Designing a Minibinder for a Bacterial Cyclophilin-like Domain-containing Protein

Target sequence: MSRLLALAAVVAADVTLVDAAEPQAKAQDVRIKLTFNGKKVVVKMRDNASSRDLVAQLPMSLKLSDYAGIEKIAYLPKKLSTKGAAAGFDPAVGDVTYYAPWGNLAIFYKDYGFAKGLVPLGRIESGLEALAALRADVTVRVERVSD

Starting binder sequence: NEELRKKVERARDTGLWILEQEGLEEKSESFVKKFSEAIEQLFEENAGDEDKIDDSKLQDVLVEVLSQ

A model of the two together, with the target as the first chain:
Amino acid sequence: MSRLLALAAVVAADVTLVDAAEPQAKAQDVRIKLTFNGKKVVVKMRDNASSRDLVAQLPMSLKLSDYAGIEKIAYLPKKLSTKGAAAGFDPAVGDVTYYAPWGNLAIFYKDYGFAKGLVPLGRIESGLEALAALRADVTVRVERVSD
Amino acid sequence: NEELRKKVERARDTGLWILEQEGLEEKSESFVKKFSEAIEQLFEENAGDEDKIDDSKLQDVLVEVLSQ
Repeated sequence: MSRLLALAAVVAADVTLVDAAEPQAKAQDVRIKLTFNGKKVVVKMRDNASSRDLVAQLPMSLKLSDYAGIEKIAYLPKKLSTKGAAAGFDPAVGDVTYYAPWGNLAIFYKDYGFAKGLVPLGRIESGLEALAALRADVTVRVERVSD
Repeated sequence: NEELRKKVERARDTGLWILEQEGLEEKSESFVKKFSEAIEQLFEENAGDEDKIDDSKLQDVLVEVLSQ
């Protein structure tokens, strides 16, 4: 009988100890931040091939612009792997996604419907209002959040 | 209208990407033609009122055309 004892922060599967709690949290607790104009947006990342590819390329600076009044987009310097991704995703307000056909991040600040070609990357935990308030293109710095 | 045109282009490119992922690139020309025709019909049905053409309607058209 195996028992997984996880905990908070960063924990793995166990065979035994579990833990102390911490190895697997690394995969589930990755956060990134976007900074611009003295503001900060914090995103809790999902754990999938696309999100790991993005995080492995950080830090980076991206040009963020508005698309259609419902999302902010930024083109990535390298395409992300979409291995294992479903064909589409239904984003909610605050979702950070990757639009595979064009190779850009798509960050939603208003409702949208199910869309093929979108891969979820993470969800904004804070700062959505500052992002949604942007009226012009802005350079954002994207970095992992240190523990 | 520029904003709507961009949304239509994105939906078209999503469809082309799906065909590529499924190994069906030989259907791309037919898809573009059918998608364009369906978009024209959608515009006519709404009497050119672009406010009534939202992303949900574009996704419905995309799914319908891909299923053909």

The site on this cyclophilin-like target comprises Tyr67, Glu71 and Tyr99 in strands, and Ala68, Ala100, Pro101, Trp102, Tyr112, Gly113, Phe114, Lys116 and Gly117 in loops. Every structure and binding effect described here is computed, not measured. Each mutant is made from the working design, meaning the best binder so far. Initially this is the 68-residue starting binder, which cannot be placed reliably on the target.

Problem. Imagine changing only binder arginine 10 to tryptophan and tryptophan 17 to leucine, both in helix 1 and without known contacts. How would predicted affinity compare?

Solution. It is predicted to be lower, so the starting binder stays. Neither version has a reliable placement, leaving no contacts to explain the loss.

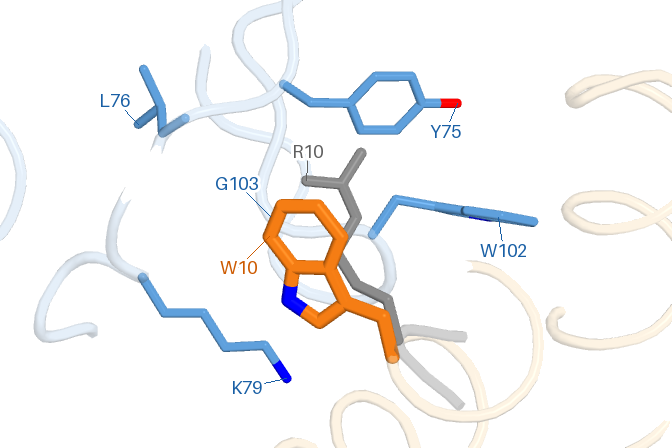
Arginine 10 (gray) to tryptophan (orange), with target residues including Tyr75, Lys79 and Trp102 in blue. Here and below, any dashes link polar atoms that lie close in one sampled model; the discussion ignores those that don't recur across predictions.

Problem. Does changing lysine 7 to glutamate in helix 1 and valine 63 to isoleucine in helix 3, neither with known contacts, leave predicted affinity intact?

Solution. No, predicted affinity drops, and the mutant is discarded. Its position on the target is uncertain, as is the cause.

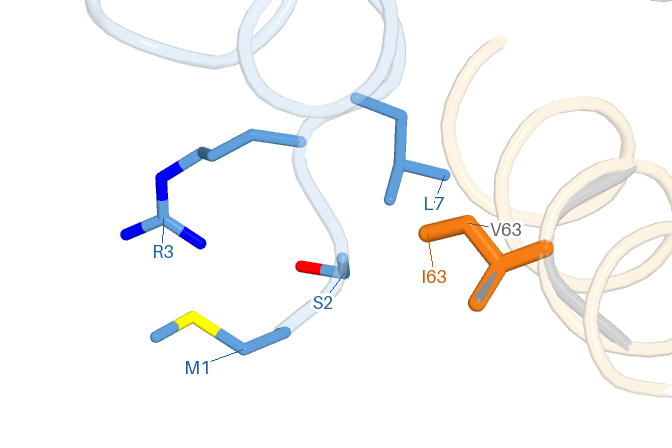
Valine 63 to isoleucine, with target Met1, Ser2, Arg3 and Leu7.

Problem. After changing lysine 7 to serine and glutamate 9 to methionine in helix 1, plus leucine 66 to phenylalanine in helix 3, is the still unplaced binder expected to bind more or less avidly?

Solution. Less avidly, the prediction suggests. Again no dependable structure shows why, and the starting binder remains.

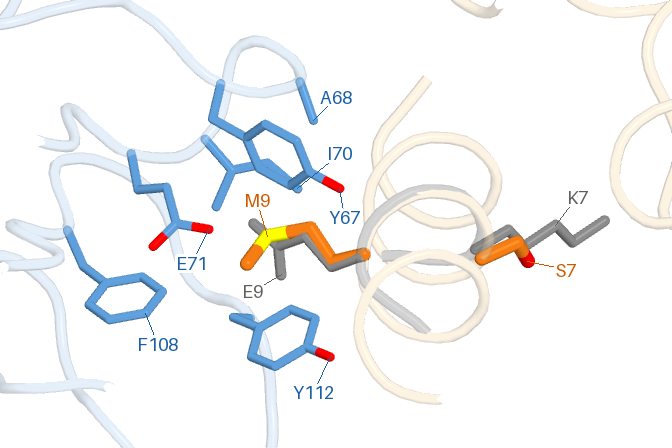
Glutamate 9 to methionine and lysine 7 to serine, with target Tyr67, Ile70 and Tyr112.

Problem. Does changing aspartate 55 to proline and glutamine 59 to asparagine, both in helix 3 and without established partners, help or hurt?

Solution. It helps predicted binding, and this becomes the working design. The binder now has a credible placement, with Pro55 against target Tyr112 and Asn59 against target Phe114. Proline's nonpolar ring may suit an aromatic neighbor better than a carboxylate does, though either mutation could be responsible.

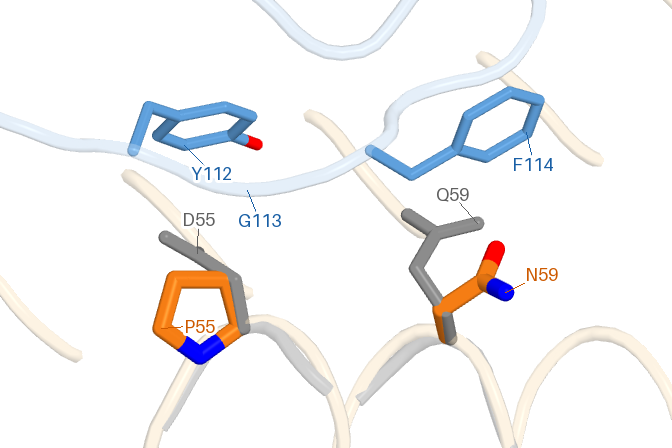
Glutamine 59 to asparagine and aspartate 55 to proline, with target Tyr112, Gly113 and Phe114.

Problem. Binder Asp13, in helix 1, hydrogen-bonds to target Trp102, while Pro55 and Asn59 meet target Tyr112 and Phe114. Imagine changing aspartate 13 to valine, proline 55 to arginine and asparagine 59 to tyrosine. How would predicted affinity compare?

Solution. It is predicted to be far lower, and the mutant, no longer reliably placed, is dropped. Valine's side chain cannot hydrogen-bond, and the bulkier helix 3 residues may crowd the target loop, but these effects cannot be separated.

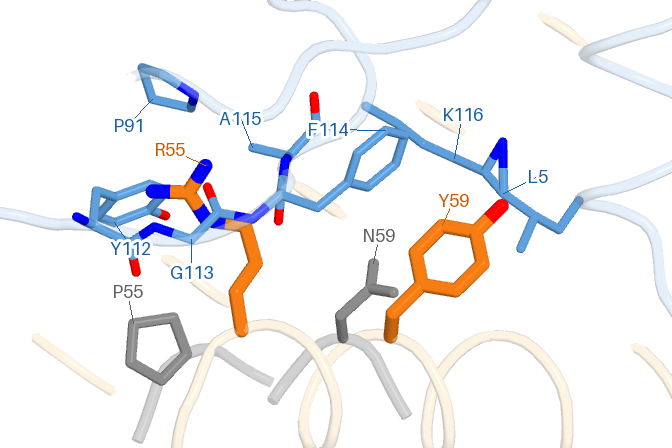
Proline 55 to arginine and asparagine 59 to tyrosine, with target Tyr112, Phe114 and Lys116.

Problem. Binder Glu3, in helix 1, rests against target Ala68, and Lys57, in helix 3, has no lasting partner. Does changing glutamate 3 to alanine and lysine 57 to glutamate leave predicted affinity intact?

Solution. Yes, predicted affinity is about the same, so neither mutation is kept. Ala3 still meets target Ala68, suggesting that this contact needs no long side chain.

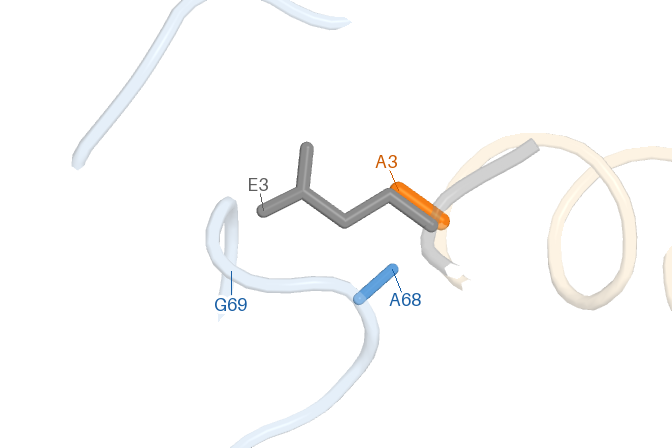
Glutamate 3 to alanine, with target Ala68 and Gly69.

Problem. Binder Glu22, in helix 1, lies against target Leu7, and binder Leu66 grazes target Ser2 and Leu4. After changing glutamate 22 to alanine and leucine 66 to glutamate, is predicted binding more or less avid?

Solution. Much less avid, by prediction, and the working design stands. The placement becomes uncertain. Putting a charge at Leu66 might disturb the binder's own packing, but the modest old contacts do not explain so large a loss.

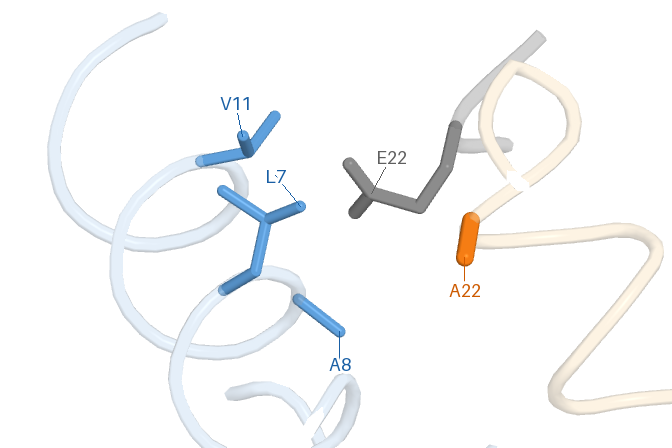
Glutamate 22 to alanine, with target Leu7, Ala8 and Val11.

Problem. Binder Lys7 leans on target Tyr112, Asp60 in helix 3 has no consistent contact, and Val63 brushes target Leu5. Does changing lysine 7 to methionine, aspartate 60 to glutamate and valine 63 to aspartate help or hurt?

Solution. It helps predicted binding greatly, and all three mutations are carried forward. Met7 nestles against target Ile70 and Tyr112, Asp63 forms a salt bridge with target Lys116, and Glu60 stays unengaged. Binder Asn59 also gains a hydrogen bond to the target's Phe114 backbone. Nonpolar packing and charge pairing may both contribute.

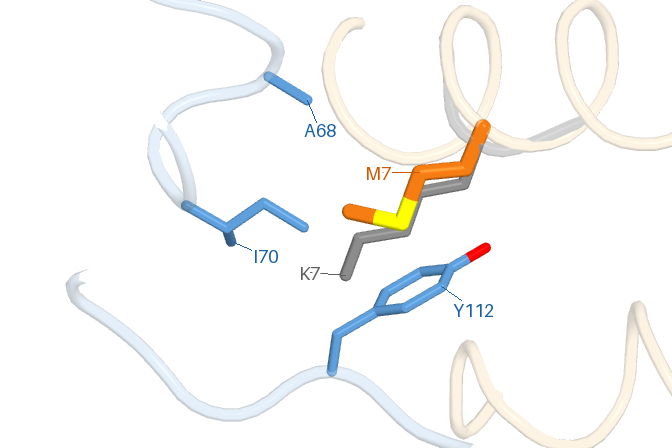
Lysine 7 to methionine, with target Ala68, Ile70 and Tyr112.

Problem. Binder Asp13 touches and hydrogen-bonds to target Trp102, and Pro55 rests on target Tyr112. Imagine changing aspartate 13 to asparagine and proline 55 to isoleucine. How would predicted affinity compare?

Solution. It is computed to be lower, so both mutations are set aside. Asn13 keeps the same interactions, and Ile55 reaches target Gly113 as well as Tyr112. The contacts do not explain the decline; aspartate's charge or proline's rigidity may matter.

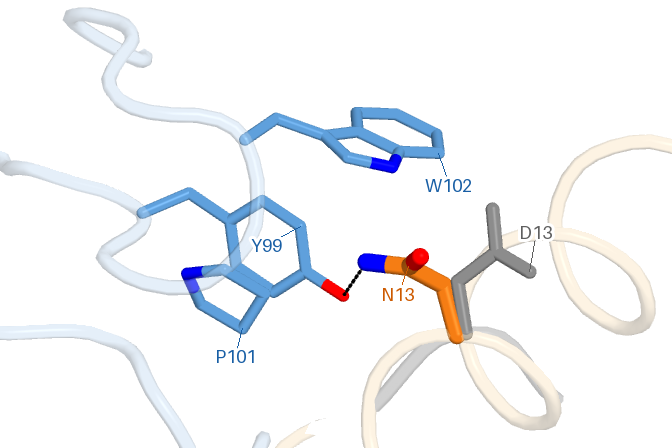
Aspartate 13 to asparagine, with target Tyr99, Pro101 and Trp102.

Problem. Binder Met7 contacts target Ile70 and Tyr112, and Asn59 hydrogen-bonds to the target's Phe114 backbone. Does changing methionine 7 to lysine and asparagine 59 to glutamine leave predicted affinity intact?

Solution. No, predicted affinity drops sharply, and the mutant is rejected. With these starting residues restored, the binder has no trustworthy placement. Lysine may suit the nonpolar patch less well, and glutamine's extra carbon may misalign the hydrogen bond, but neither is tested alone.

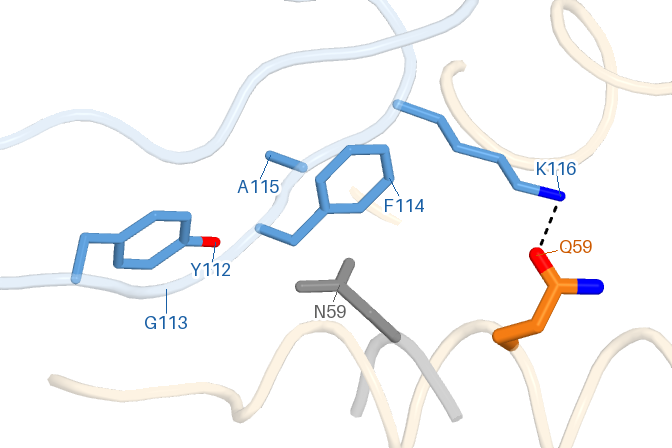
Asparagine 59 to glutamine, with target Tyr112 through Lys116.

Problem. In helix 1, binder Lys6 lies against target Tyr67 and Ala68, with a backbone hydrogen bond to Tyr67, and Ile18 touches target Lys116, the salt-bridge partner of binder Asp63. After changing lysine 6 to tryptophan, isoleucine 18 to tyrosine and aspartate 63 to asparagine, is predicted binding more or less avid?

Solution. Apparently neither; modelled binding looks unchanged, and the working design stays. Trp6 meets target Tyr67, Ile73 and Trp102 without the backbone bond. Tyr18 touches target Lys116, and Asn63 hydrogen-bonds to it. Elsewhere, binder Arg10 gains a hydrogen bond to target Tyr67, Pro55 reaches target Ala68, and Asn59 replaces Met7 against target Tyr112. Gains and losses plausibly cancel.

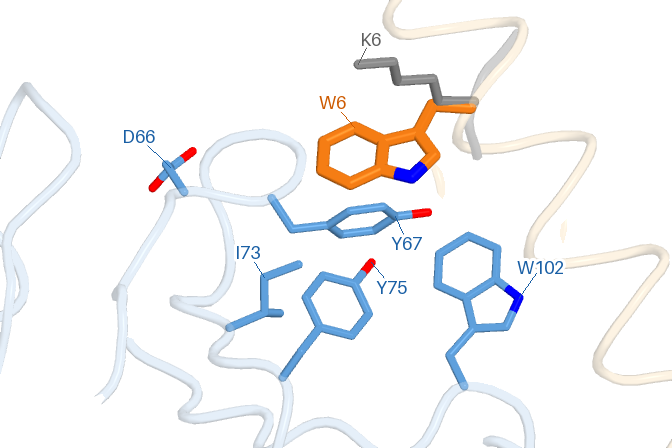
Lysine 6 to tryptophan, with target Tyr67, Ile73 and Trp102.

Problem. Binder Arg10 sits among target Tyr67, Tyr99 and Trp102, with a salt bridge to Glu71 and a backbone hydrogen bond to Tyr99. Binder Asp63 pairs with target Lys116. Does changing arginine 10 to glutamine and aspartate 63 to asparagine help or hurt?

Solution. It hurts predicted binding badly, and the mutant, lacking a reliable placement, is discarded. Asn63 is tolerated in the preceding mutant, albeit in different company, so suspicion falls on Gln10. Being shorter and neutral, it cannot form arginine's salt bridge.

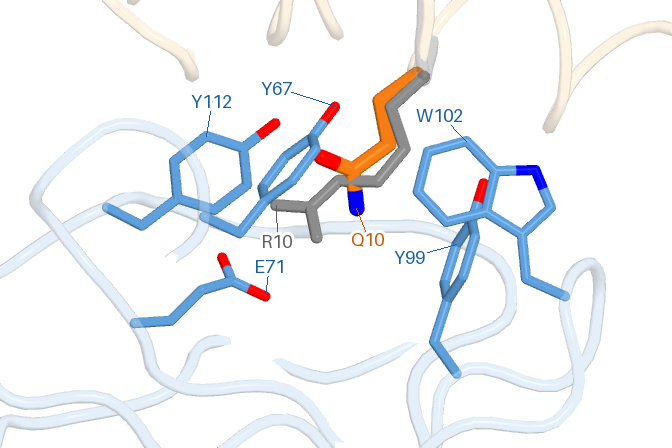
Arginine 10 to glutamine, with target Tyr67, Glu71, Tyr99 and Trp102.

Problem. Binder Glu3 touches target Ala68, while Ser56, in helix 3, has no regular partner. Imagine changing glutamate 3 to alanine and serine 56 to aspartate. How would predicted affinity compare?

Solution. It is predicted to be higher, and this becomes the working design. Ala3 still touches target Ala68 and Asp56 finds no steady partner, so contacts do not explain the gain. Because Ala3 brings no improvement when paired with Glu57, Asp56 may contribute, perhaps by stabilizing helix 3.

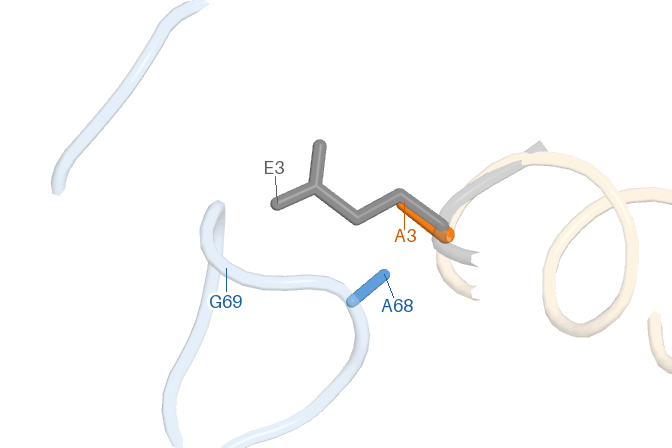
Glutamate 3 to alanine, with target Ala68 and Gly69.

Problem. Binder Ala3 meets target Ala68, while Asp13 and Asn59 hydrogen-bond to target Trp102 and the Phe114 backbone, respectively. Does changing alanine 3 to aspartate, aspartate 13 to glutamine and asparagine 59 to arginine leave predicted affinity intact?

Solution. No, predicted affinity falls steeply, and nothing is kept. The complex can no longer be modelled with confidence. Longer side chains at 13 and 59 may spoil closely fitted hydrogen bonds, though Asp3 could share the blame.

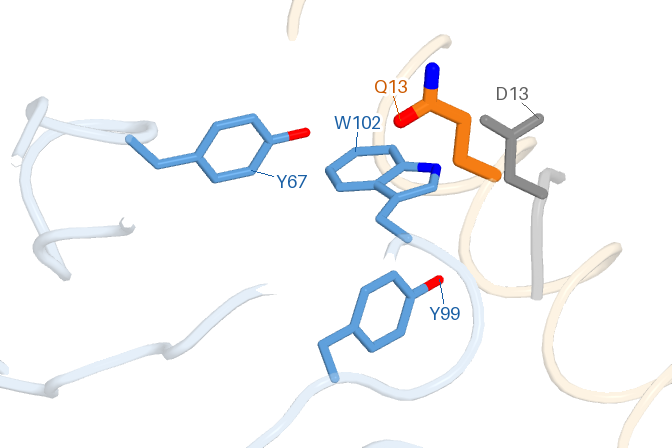
Aspartate 13 to glutamine, with target Tyr67, Tyr99 and Trp102.

Problem. Binder Glu9 skims target Tyr67, and Pro55 now lies against target Tyr112 and Gly113. After changing glutamate 9 to arginine and proline 55 to tryptophan, is predicted binding more or less avid?

Solution. Less avid, the calculation suggests, so the working design holds. Arg9 makes no lasting contact. Trp55 spreads across target Tyr112 through Ala115 and hydrogen-bonds to the Phe114 backbone, while binder Arg10 gains a hydrogen bond to target Tyr112. These additions leave the loss unexplained, though proline's shape may matter more than extra surface.

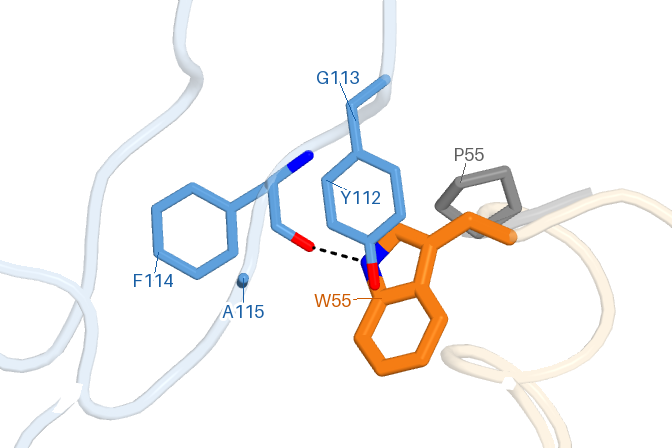
Proline 55 to tryptophan, with target Tyr112 through Ala115.

Problem. Binder Lys6 contacts target Tyr67 and Ala68, and Met7 contacts target Tyr112. Does changing lysine 6 to isoleucine and methionine 7 to isoleucine help or hurt?

Solution. It hurts predicted binding, and neither mutation is retained. Ile6 keeps the packing and backbone hydrogen bond with target Tyr67 but loses Ala68, which Ile7 now touches along with Tyr112. Stiff, branched isoleucines may fit this helix less comfortably than flexible side chains.

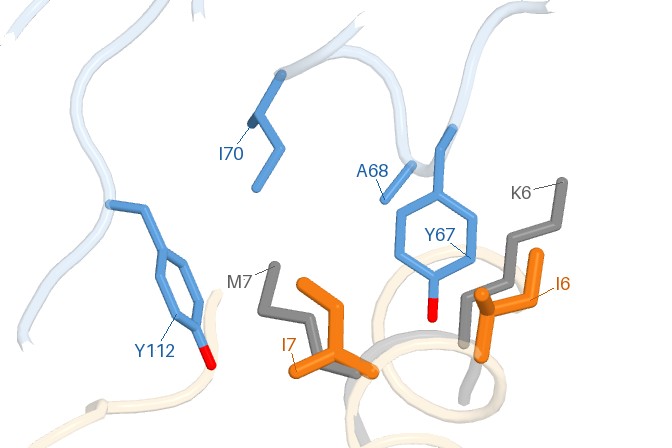
Methionine 7 and lysine 6 to isoleucine, with target Tyr67, Ala68, Ile70 and Tyr112.

Problem. Binder Lys6 engages target Tyr67 and Ala68, and Pro55 engages target Tyr112 and Gly113. Imagine changing lysine 6 to isoleucine and proline 55 to glutamate. How would predicted affinity compare?

Solution. It is predicted to be much lower, and the mutant is dropped. Ile6 retains only packing against target Tyr67, without the backbone bond, and Glu55 merely brushes target Ile70 and Tyr112. Since Ile6 also appears in the milder preceding loss, a charge at 55 probably adds to the damage.

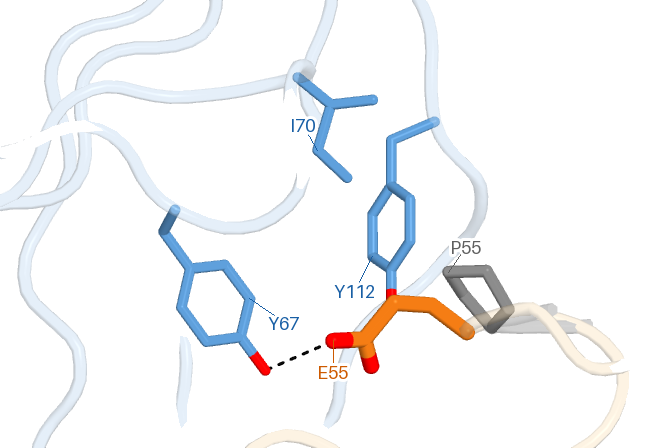
Proline 55 to glutamate, with target Tyr67, Ile70 and Tyr112.

Problem. Binder Lys6 rests on target Tyr67 and Ala68, and Arg10 pairs with target Glu71 amid Tyr67, Tyr99 and Trp102. Does changing lysine 6 to phenylalanine and arginine 10 to lysine leave predicted affinity intact?

Solution. No, predicted affinity drops greatly, and the working design stays. Both replacements preserve the old contacts, including the salt bridge, so these offer no explanation. Arginine's flat guanidinium group may suit the aromatic cluster better than lysine's amine, although Phe6 could also be at fault.

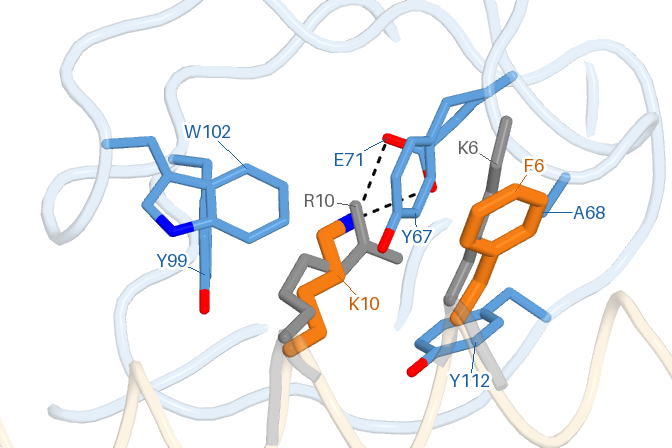
Arginine 10 to lysine and lysine 6 to phenylalanine, with target Tyr67, Glu71, Tyr99 and Trp102.

The best design overall is: NEALRKMVERARDTGLWILEQEGLEEKSESFVKKFSEAIEQLFEENAGDEDKIDPDKLNEVLDEVLSQ

It carries Ala3, Met7, Pro55, Asp56, Asn59, Glu60 and Asp63, has a confidently modelled interface, and is predicted to bind far better than the starting binder.

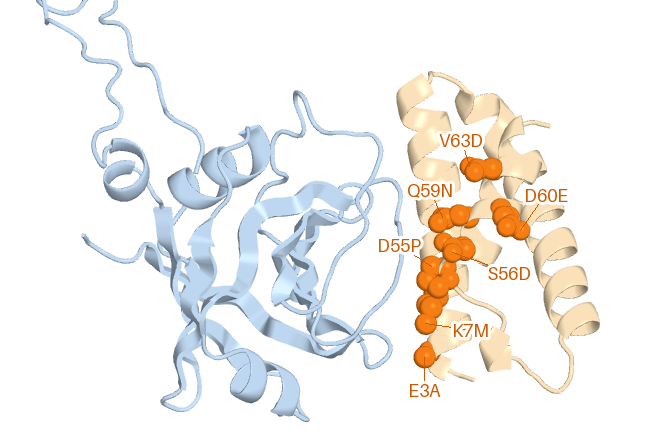
The final complex, with the target pale blue, the binder pale orange and side chains that differ from the start as orange spheres.

The predictions favor a binder that presents helices 1 and 3 to this target. On helix 1, they favor arginine at 10, reaching target Glu71 among aromatic rings, and aspartate at 13 for target Trp102. Flexible Lys6 and Met7 lie against target Tyr67 and Tyr112, while alanine suffices at 3. Binder Thr14 hydrogen-bonds to target Tyr99, and Trp17 covers target Ala100, Pro101 and Gly117, though neither is tested alone.

On helix 3, the predictions favor compact proline at 55, short asparagine at 59 for the target's Phe114 backbone, and aspartate, or possibly asparagine, at 63 for target Lys116, which binder Ile18 and Leu62 also flank. Because mutations come in groups, the cautions are inferences: avoid replacing Arg10 or Asp13, lengthening residue 59, or placing charge or bulk at 55.